User: A histidine flanked by leucines on a helix marks this site on the target, an N-acetyltransferase domain-containing protein. The binder is a 64-residue minibinder.

Target: MRLTPLRNPSTRPWTGSARASHGKEKEDQRQRQQPGVEAQSGSLAGGLSVHPIESERLRLRAIEPDRDAVPMLALLNDPGFVRFIGDRNVRDEAQAREYIALRVLHSYALNGFGMYAIERLSDGAWLGNAGLVRREGLPAPDIGYAVLSEYAGQGYASEAARAVFNHARTVLGLQDLYGITDLDNDVSAKVLLGLGMHERGVIQLPGIDSPSRLYATLGAAEV

Starting binder: MKKKFVEELLEKLKDILPPERFEAYKKALKEVFGDDDDDDDEEVEIEFDKNGNNFKYYRRKKKK

Backbone model:
């Protein structure tokens, strides 16, 4: 199954313990729309807003606790997600709202970017998430993406990753970008290679139990 | 039930985030976690990574 089993930014956003996961090990361990705000439904207050990113078939937009808790719960428990990215131990809608607040919105507040909801333009279907992660051990953000298994194999993850990549370089001004994936995740590796990234070998990152295959844009610092 | 956790998180972020982002995030956290009281016998501690992007938290009972 191409592209569904992605591990990047979602391997460690929520830790209830000392373990991070980028495979299938248990790691450990968590809004109100404003009336009158139009066009973006699920509006984020003030300084947490992010610009939507569009591609041929997709719109990537900010994730919101109340709006996206249900589909996020489904993604976090998707068999492909659990197998290749890890089990986040998010089991109900309230926990999904907490997860979004503590991991996704936290990144928006701290970095001005993070993981975005992937919506299909033709019918509004929620396909998964994609975006940028700022993690310890890498000197620049890495690209992450995960698509629900029912939408896998249609090029959506590659299209979303490309849109994030272009947005990061042209709108956010990020020259260097990384990608990481499991040693046995060739589908994700092909997506990263397709972005024009170069394989930089195997790395052990803080908070990730197993080694990762590392990819980087040309000229990015050696890690 | 998560009030102490949210308060500790916001205290650690207060001097890190630009004020506009801090207030927006504070509002979002309060809306998600509400004002539920924590168990008086529990403590919450948060550890951030070097740049604040990831954190772990611990709940433990206080000594009797």
């Amino acid at each position: 199954m191409r592209l569904t089993p992605l591990r990047n930014p979602s391997t460690r956003p929520w830790t209830g313990s000392a373990r991070a996961s980028h495979g299938k090990e248990k790691e450990d361990q968590r809004q109100r729309q404003q009336p009158g705000v139009e066009a973006q439904s699920g509006s984020l207050a003030g300084g947490l807003s992010v610009h939507p990113i569009e591609s041929e078939r997709l719109r990537l937009r900010a994730i919101e606790p109340d709006r996206d808790a249900v589909p996020m719960l489904a993604l976090l428990n998707d068999p492909g997600f659990v197998r290749f990215i890890g089990d986040r131990n998010v089991r109900d809608e309230a926990q999904a709202r907490e997860y979004i607040a503590l991991r996704v919105l936290h990144s928006y507040a701290l970095n001005g970017f993070g993981m975005y909801a992937i919506e299909r333009l033709s019918d509004g279907a929620w396909l998964g998430n994609a975006g940028l992660v700022r993690r310890e051990g890498l000197p620049a953000p890495d690209i992450g993406y995960a698509v629900l298994s029912e939408y896998a194999g249609q090029g959506y993850a590659s299209e979303a990753a490309r849109a994030v990549f272009n947005h990061a370089r042209t709108v956010l001004g990020l020259q260097d970008l990384y990608g990481i994936t499991d040693l046995d995740n060739d589908v994700s590796a092909k997506v990263l290679l397709g972005l024009g990234m170069h394989e930089r070998g195997v790395i052990q990152l803080p908070g990730i139990d197993s080694p990762s295959r590392l990819y980087a844009t040309l000229g990015a610092a050696e890690v | 039930m998560k009030k102490k956790f949210v308060e500790e998180l916001l205290e650690k972020l207060k001097d890190i985030l630009p004020p506009e982002r801090f207030e927006a995030y504070k509002k979002a956290l309060k809306e998600v976690f509400g004002d539920d009281d924590d168990d008086d016998d529990e403590e919450v501690e948060i550890e951030f990574d070097k740049n604040g992007n990831n954190f772990k938290y611990y709940r433990r009972k206080k000594k009797k």

How do they meet?

Expert: Every structure and effect here is predicted, with no measurements involved. That histidine, target His106, touches binder Leu13, Tyr25, Gly52 and Phe55. The binder's helices cover target Leu48, Ala101, Leu102, Leu105 and Ala109, while a loop reaches target Leu110, Arg134 and Glu136.

User: Taking this binder as the baseline, does V32N/D49A give better affinity?

Expert: No, predicted affinity is far poorer. Binder Val32, on the second helix, rests against target Pro65, Arg97, Glu98 and Ala101, while the loop's Asp49 lies near like-charged target Glu136. The variant has no reliable pose. A polar residue in valine's niche probably hurts, though the mutations are not separated.

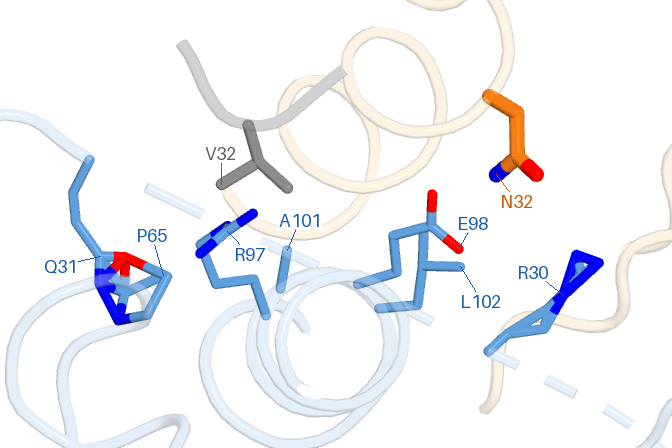
V32N overlaid on the earlier pose, with the old side chain gray, the new orange, and target residues including Pro65, Glu98 and Ala101 blue. Each close-up shows one of several predicted models, with close polar atoms joined by dashes; only those that persist from model to model count as bonds in the text.

User: With K2R/K27E, does the binder become less sticky?

Expert: No, it is predicted to be about equally sticky. On the binder's first helix, Arg2 keeps lysine's positive charge and its salt bridge to target Glu98. Binder position 27 makes no lasting contact either way.

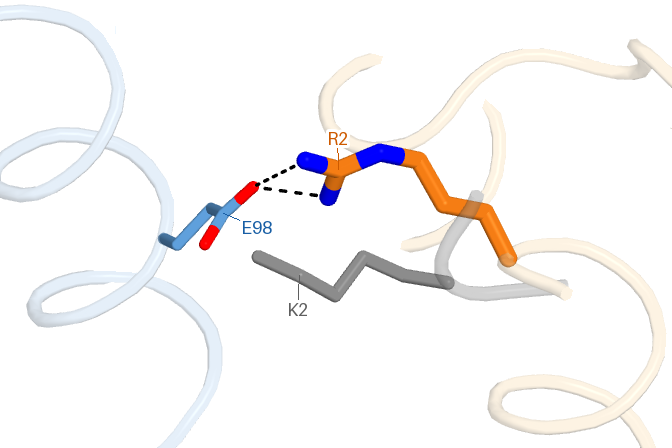
K2R beside target Glu98.

User: Where does N51F/Y57E stand relative to the baseline?

Expert: About level in predicted binding. Binder Asn51 only grazes the target, whereas Phe51 lies against target Arg134, Arg135 and Glu136. On the binder's second strand, Glu57 gains faint contact, but Phe55 loses its backbone hydrogen bond to target Arg103. Gains and losses may cancel.

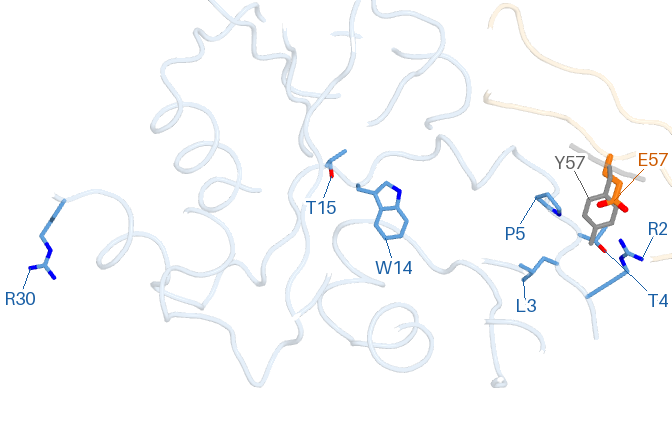
Y57E near target Leu3, Thr4 and Pro5.

User: How does binding shift, if at all, with N53L/K56Y?

Expert: Predicted binding shifts downward. Binder Asn53, in the loop, touches target Leu110 and Arg134 and hydrogen-bonds to Asn111. Leucine keeps only Leu110, adding a backbone bond to target His106. Binder position 56 leaves target Ala18, and binder Gly52 and Phe55 lose their backbone bonds, so several losses may contribute.

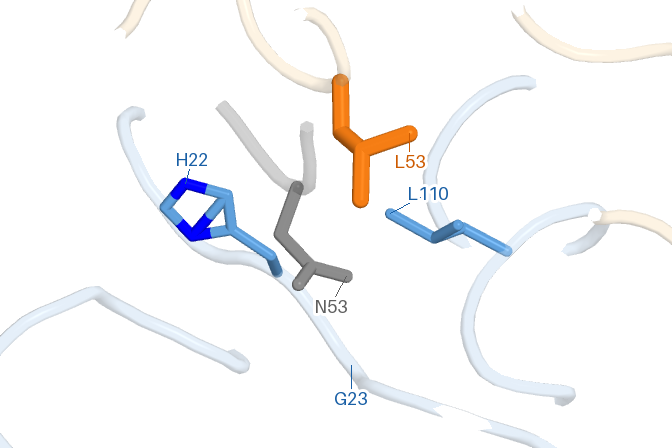
N53L near target Leu110, with the old binder overlaid on the new pose.

User: What's the likely effect of Y25T/N54Q?

Expert: A large predicted loss, with no dependable pose. Binder Tyr25 spans target Leu48, Leu105, His106 and Ala109 and hydrogen-bonds to the backbone of Ala101. Threonine is probably too short for that job. Binder Asn54 has no stable contact here, making it the lesser suspect.

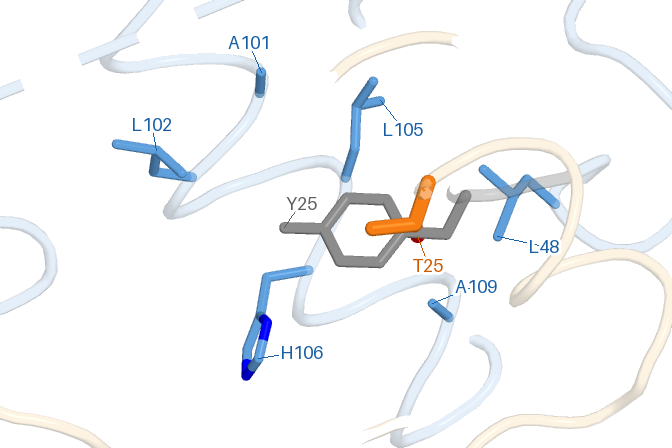
Y25T overlaid on the earlier pose, among target Leu48, Leu105 and His106.

User: Does A28I/R59F give better affinity than the baseline?

Expert: Yes, better predicted affinity, and it becomes the baseline. On the binder's second helix, Ala28 merely brushes target Leu105, while Ile28 nestles against both Leu48 and Leu105. Binder position 59 has no lasting contact before or after. Fuller hydrophobic packing is the likely reason, although neither mutation is isolated.

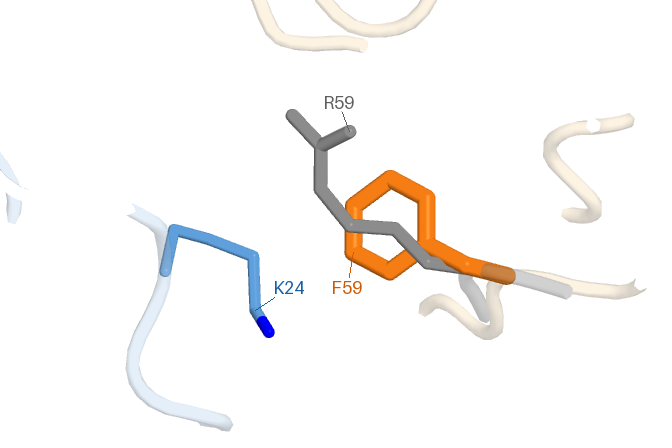
R59F near target Lys24.

User: Does F33M/N53Q make the binder less sticky?

Expert: Yes, it is predicted to be far less sticky. Binder Met33 touches target Glu98 and Leu102 as phenylalanine does, but without the flat ring. Binder Gln53 keeps target Leu110 and loses Asn111 and Arg134, while binder Lys50 leaves target Glu136. Either mutation could be responsible.

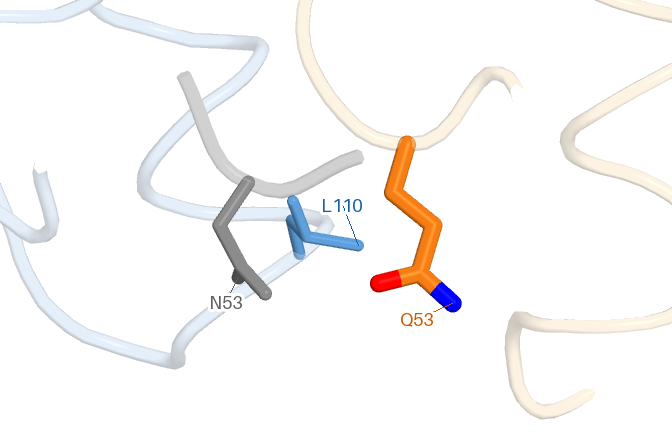
N53Q beside target Leu110, with the old binder overlaid on the new pose.

User: Where does G34D/G52S stand?

Expert: Far behind the baseline in predicted binding. Binder Ser52 trades glycine's backbone bond to target His106 for contact with Glu136, while binder position 34 stays unengaged. Binder Leu29 gains target Ala101, but binder Lys50, Asn53 and Phe55 each lose packing, suggesting a displaced loop.

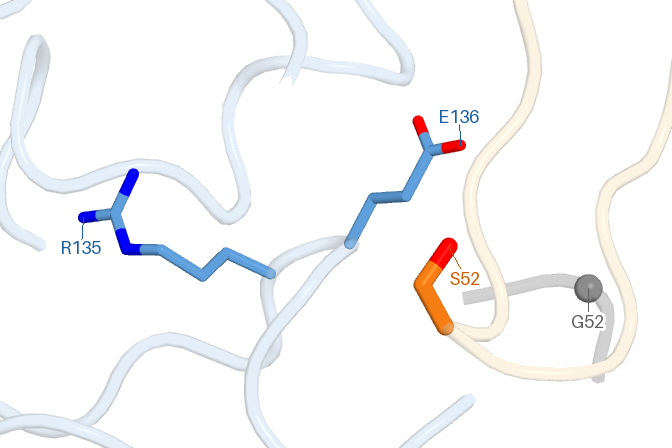
G52S near target Arg135 and Glu136, with the old binder overlaid on the new pose.

User: How does binding shift with M1W/D49S?

Expert: Sharply downward in the prediction. Binder position 1 holds no contact either way. Binder Ser49 removes the like charge beside target Glu136 but also the packing, and binder Phe55 loses its bond to target Arg103. These contacts hardly explain so large a drop.

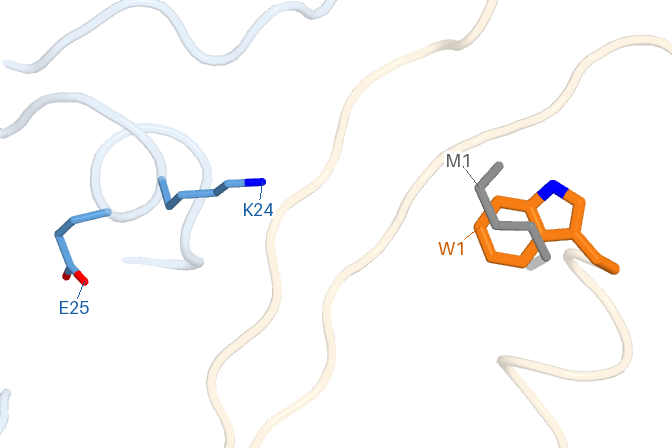
M1W near target Lys24 and Glu25.

User: What's the likely effect of D37E/G52Y?

Expert: A predicted gain, so both mutations join the baseline. Binder Tyr52 keeps the backbone bond to target His106 and adds packing against Leu110, which plausibly suits an aromatic ring. Binder loop position 37 stays out of contact, though its contribution cannot be excluded.

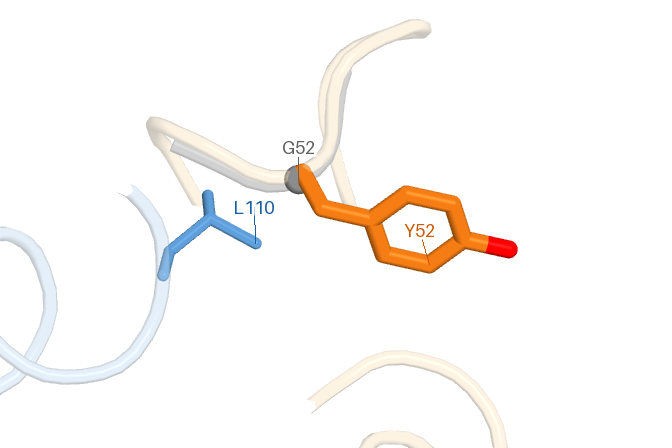
G52Y beside target Leu110, with the old binder overlaid on the new pose.

User: Does I28E/N53S give better affinity?

Expert: No, far poorer predicted affinity, with no trustworthy pose. Binder Ile28 leans on target Leu105, where a charge probably fits badly. Shortening binder Asn53 might also cost its bond to target Asn111.

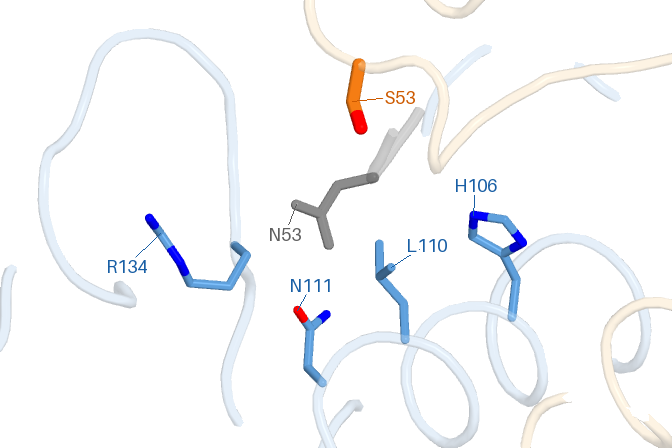
N53S overlaid on the earlier pose, near target Leu110, Asn111 and Arg134.

User: With E42L/N53S, is the binder less sticky?

Expert: No, about equally sticky as modelled, and the baseline stays. Binder Ser53 replaces asparagine's contacts with a hydrogen bond to the backbone of target Arg134. Position 42, on the binder's first strand, remains unengaged. Serine's apparent tolerance points to I28E as the previous variant's problem.

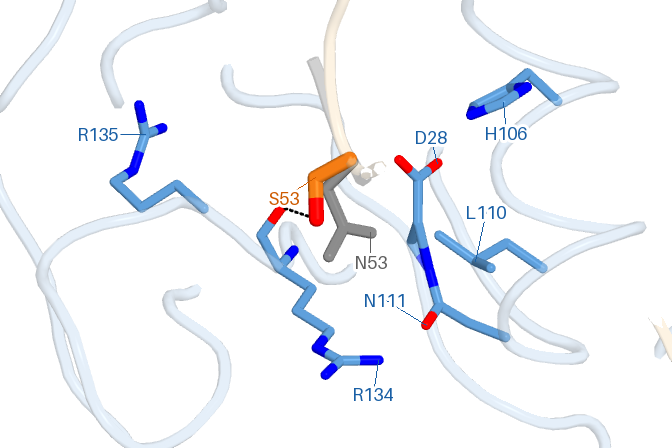
N53S among target Leu110, Asn111 and Arg134.

User: Where does I28E/F33L stand?

Expert: Far behind in predicted binding, without a reliable pose. In the baseline, binder Ile28 covers target Leu105, and binder Phe33 meets target Glu98 and Leu102. Glutamate against a hydrophobic patch is again suspect, though losing the ring may add to it.

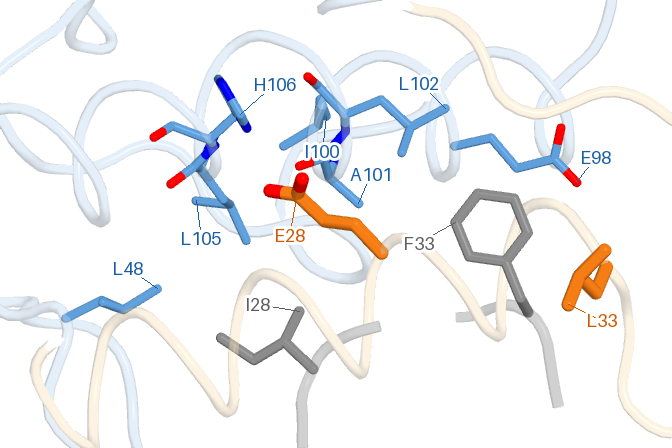
I28E/F33L overlaid on the earlier pose, near target Glu98, Leu102 and Leu105.

User: How does binding shift with N54E/F59K?

Expert: Predicted binding falls steeply. Binder position 54 trades contact with target Pro13 for a salt bridge to Arg103, and binder position 59 loses a glancing touch on target Pro5. Binder Tyr52 and Asn53 both leave target Leu110, and Tyr52 loses its bond to target His106. The bridge may pull the loop away.

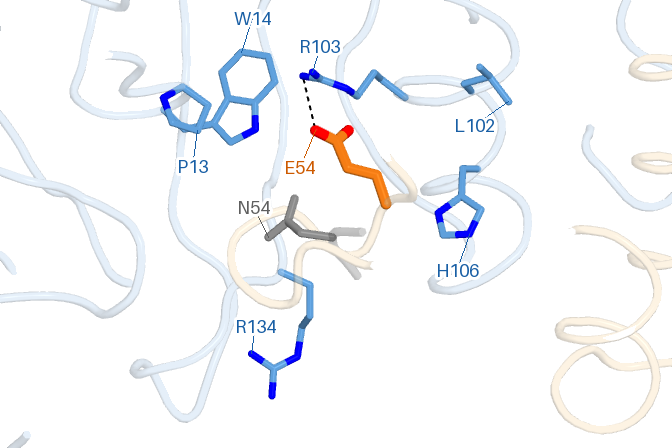
N54E near target Pro13, Arg103 and His106.

User: What's the likely effect of Y52G/R60K?

Expert: A predicted loss. Binder Gly52 retains the backbone bond to target His106 but gives up Leu110, while binder position 60 has no lasting contact either way. This supports the value of the tyrosine's packing.

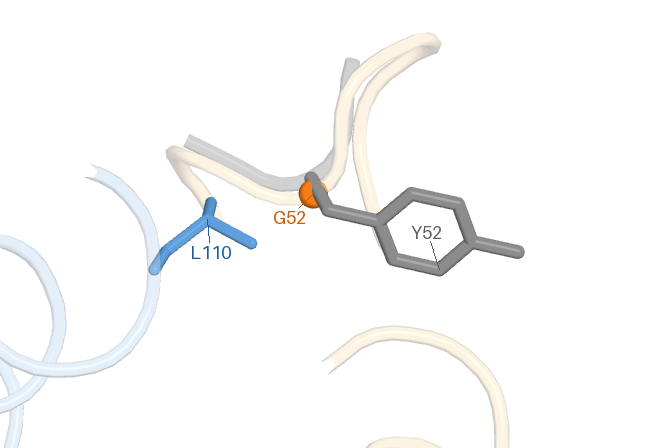
Y52G beside target Leu110.

User: Does F33H/N54Y give better affinity?

Expert: No, computed affinity is far poorer. Binder His33 loses target Glu98 and Leu102, perhaps because it is more polar. Binder Tyr54 moves from target Pro13 to Arg135 and Glu136, hydrogen-bonding to the latter. Binder Met1 gains contacts, but Lys2 loses its salt bridge and Tyr52 its backbone bond. Both mutations may contribute.

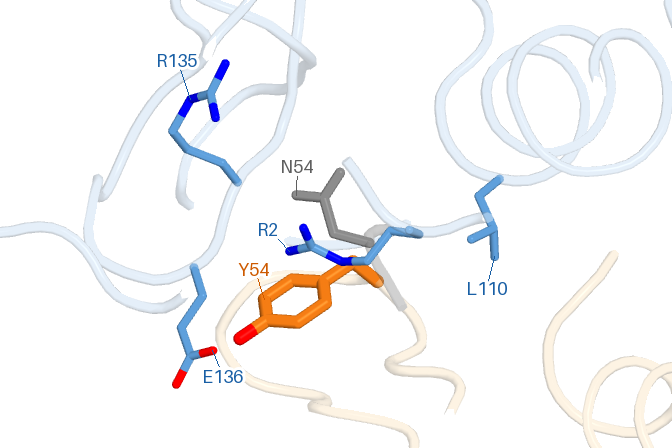
N54Y near target Arg135 and Glu136, with the old binder overlaid on the new pose.

User: Which design is best overall?

Expert: The one carrying A28I/D37E/G52Y/R59F, which has a confidently modelled interface and far better predicted binding than the start.

Final binder: MKKKFVEELLEKLKDILPPERFEAYKKILKEVFGDDEDDDDEEVEIEFDKNYNNFKYYFRKKKK

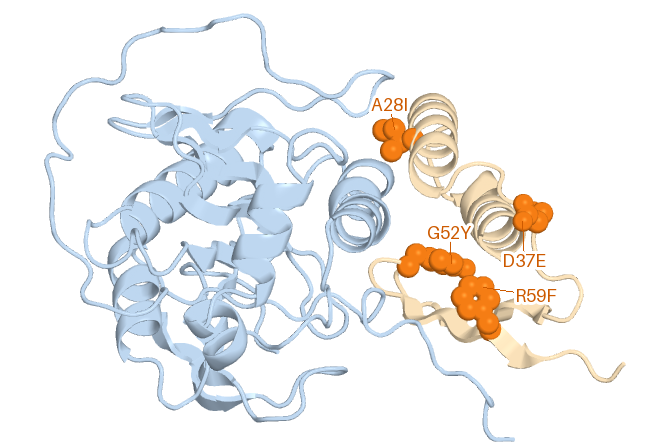
The final complex, with the target pale blue, the binder pale orange and the mutated side chains as orange spheres.

User: What does this target want from a binder?

Expert: The predictions favor hydrophobic cover around target Leu48, Ala101, Leu102 and Leu105, supplied by binder Tyr25, Ile28, Val32 and Phe33. They also favor an aromatic residue at binder position 52 that reaches target Leu110 while its backbone bonds to His106. Binder Phe55 and a positive charge at position 2 complete the modelled interface, and position 53 appears to suit a small polar side chain, asparagine or serine.

Because the mutations come in pairs, these preferences are inferences. They argue against polar replacements at binder positions 28, 32 and 33, shrinking Tyr25, replacing Asp49 merely to remove its charge, and new loop contacts that sacrifice those with target His106 and Leu110.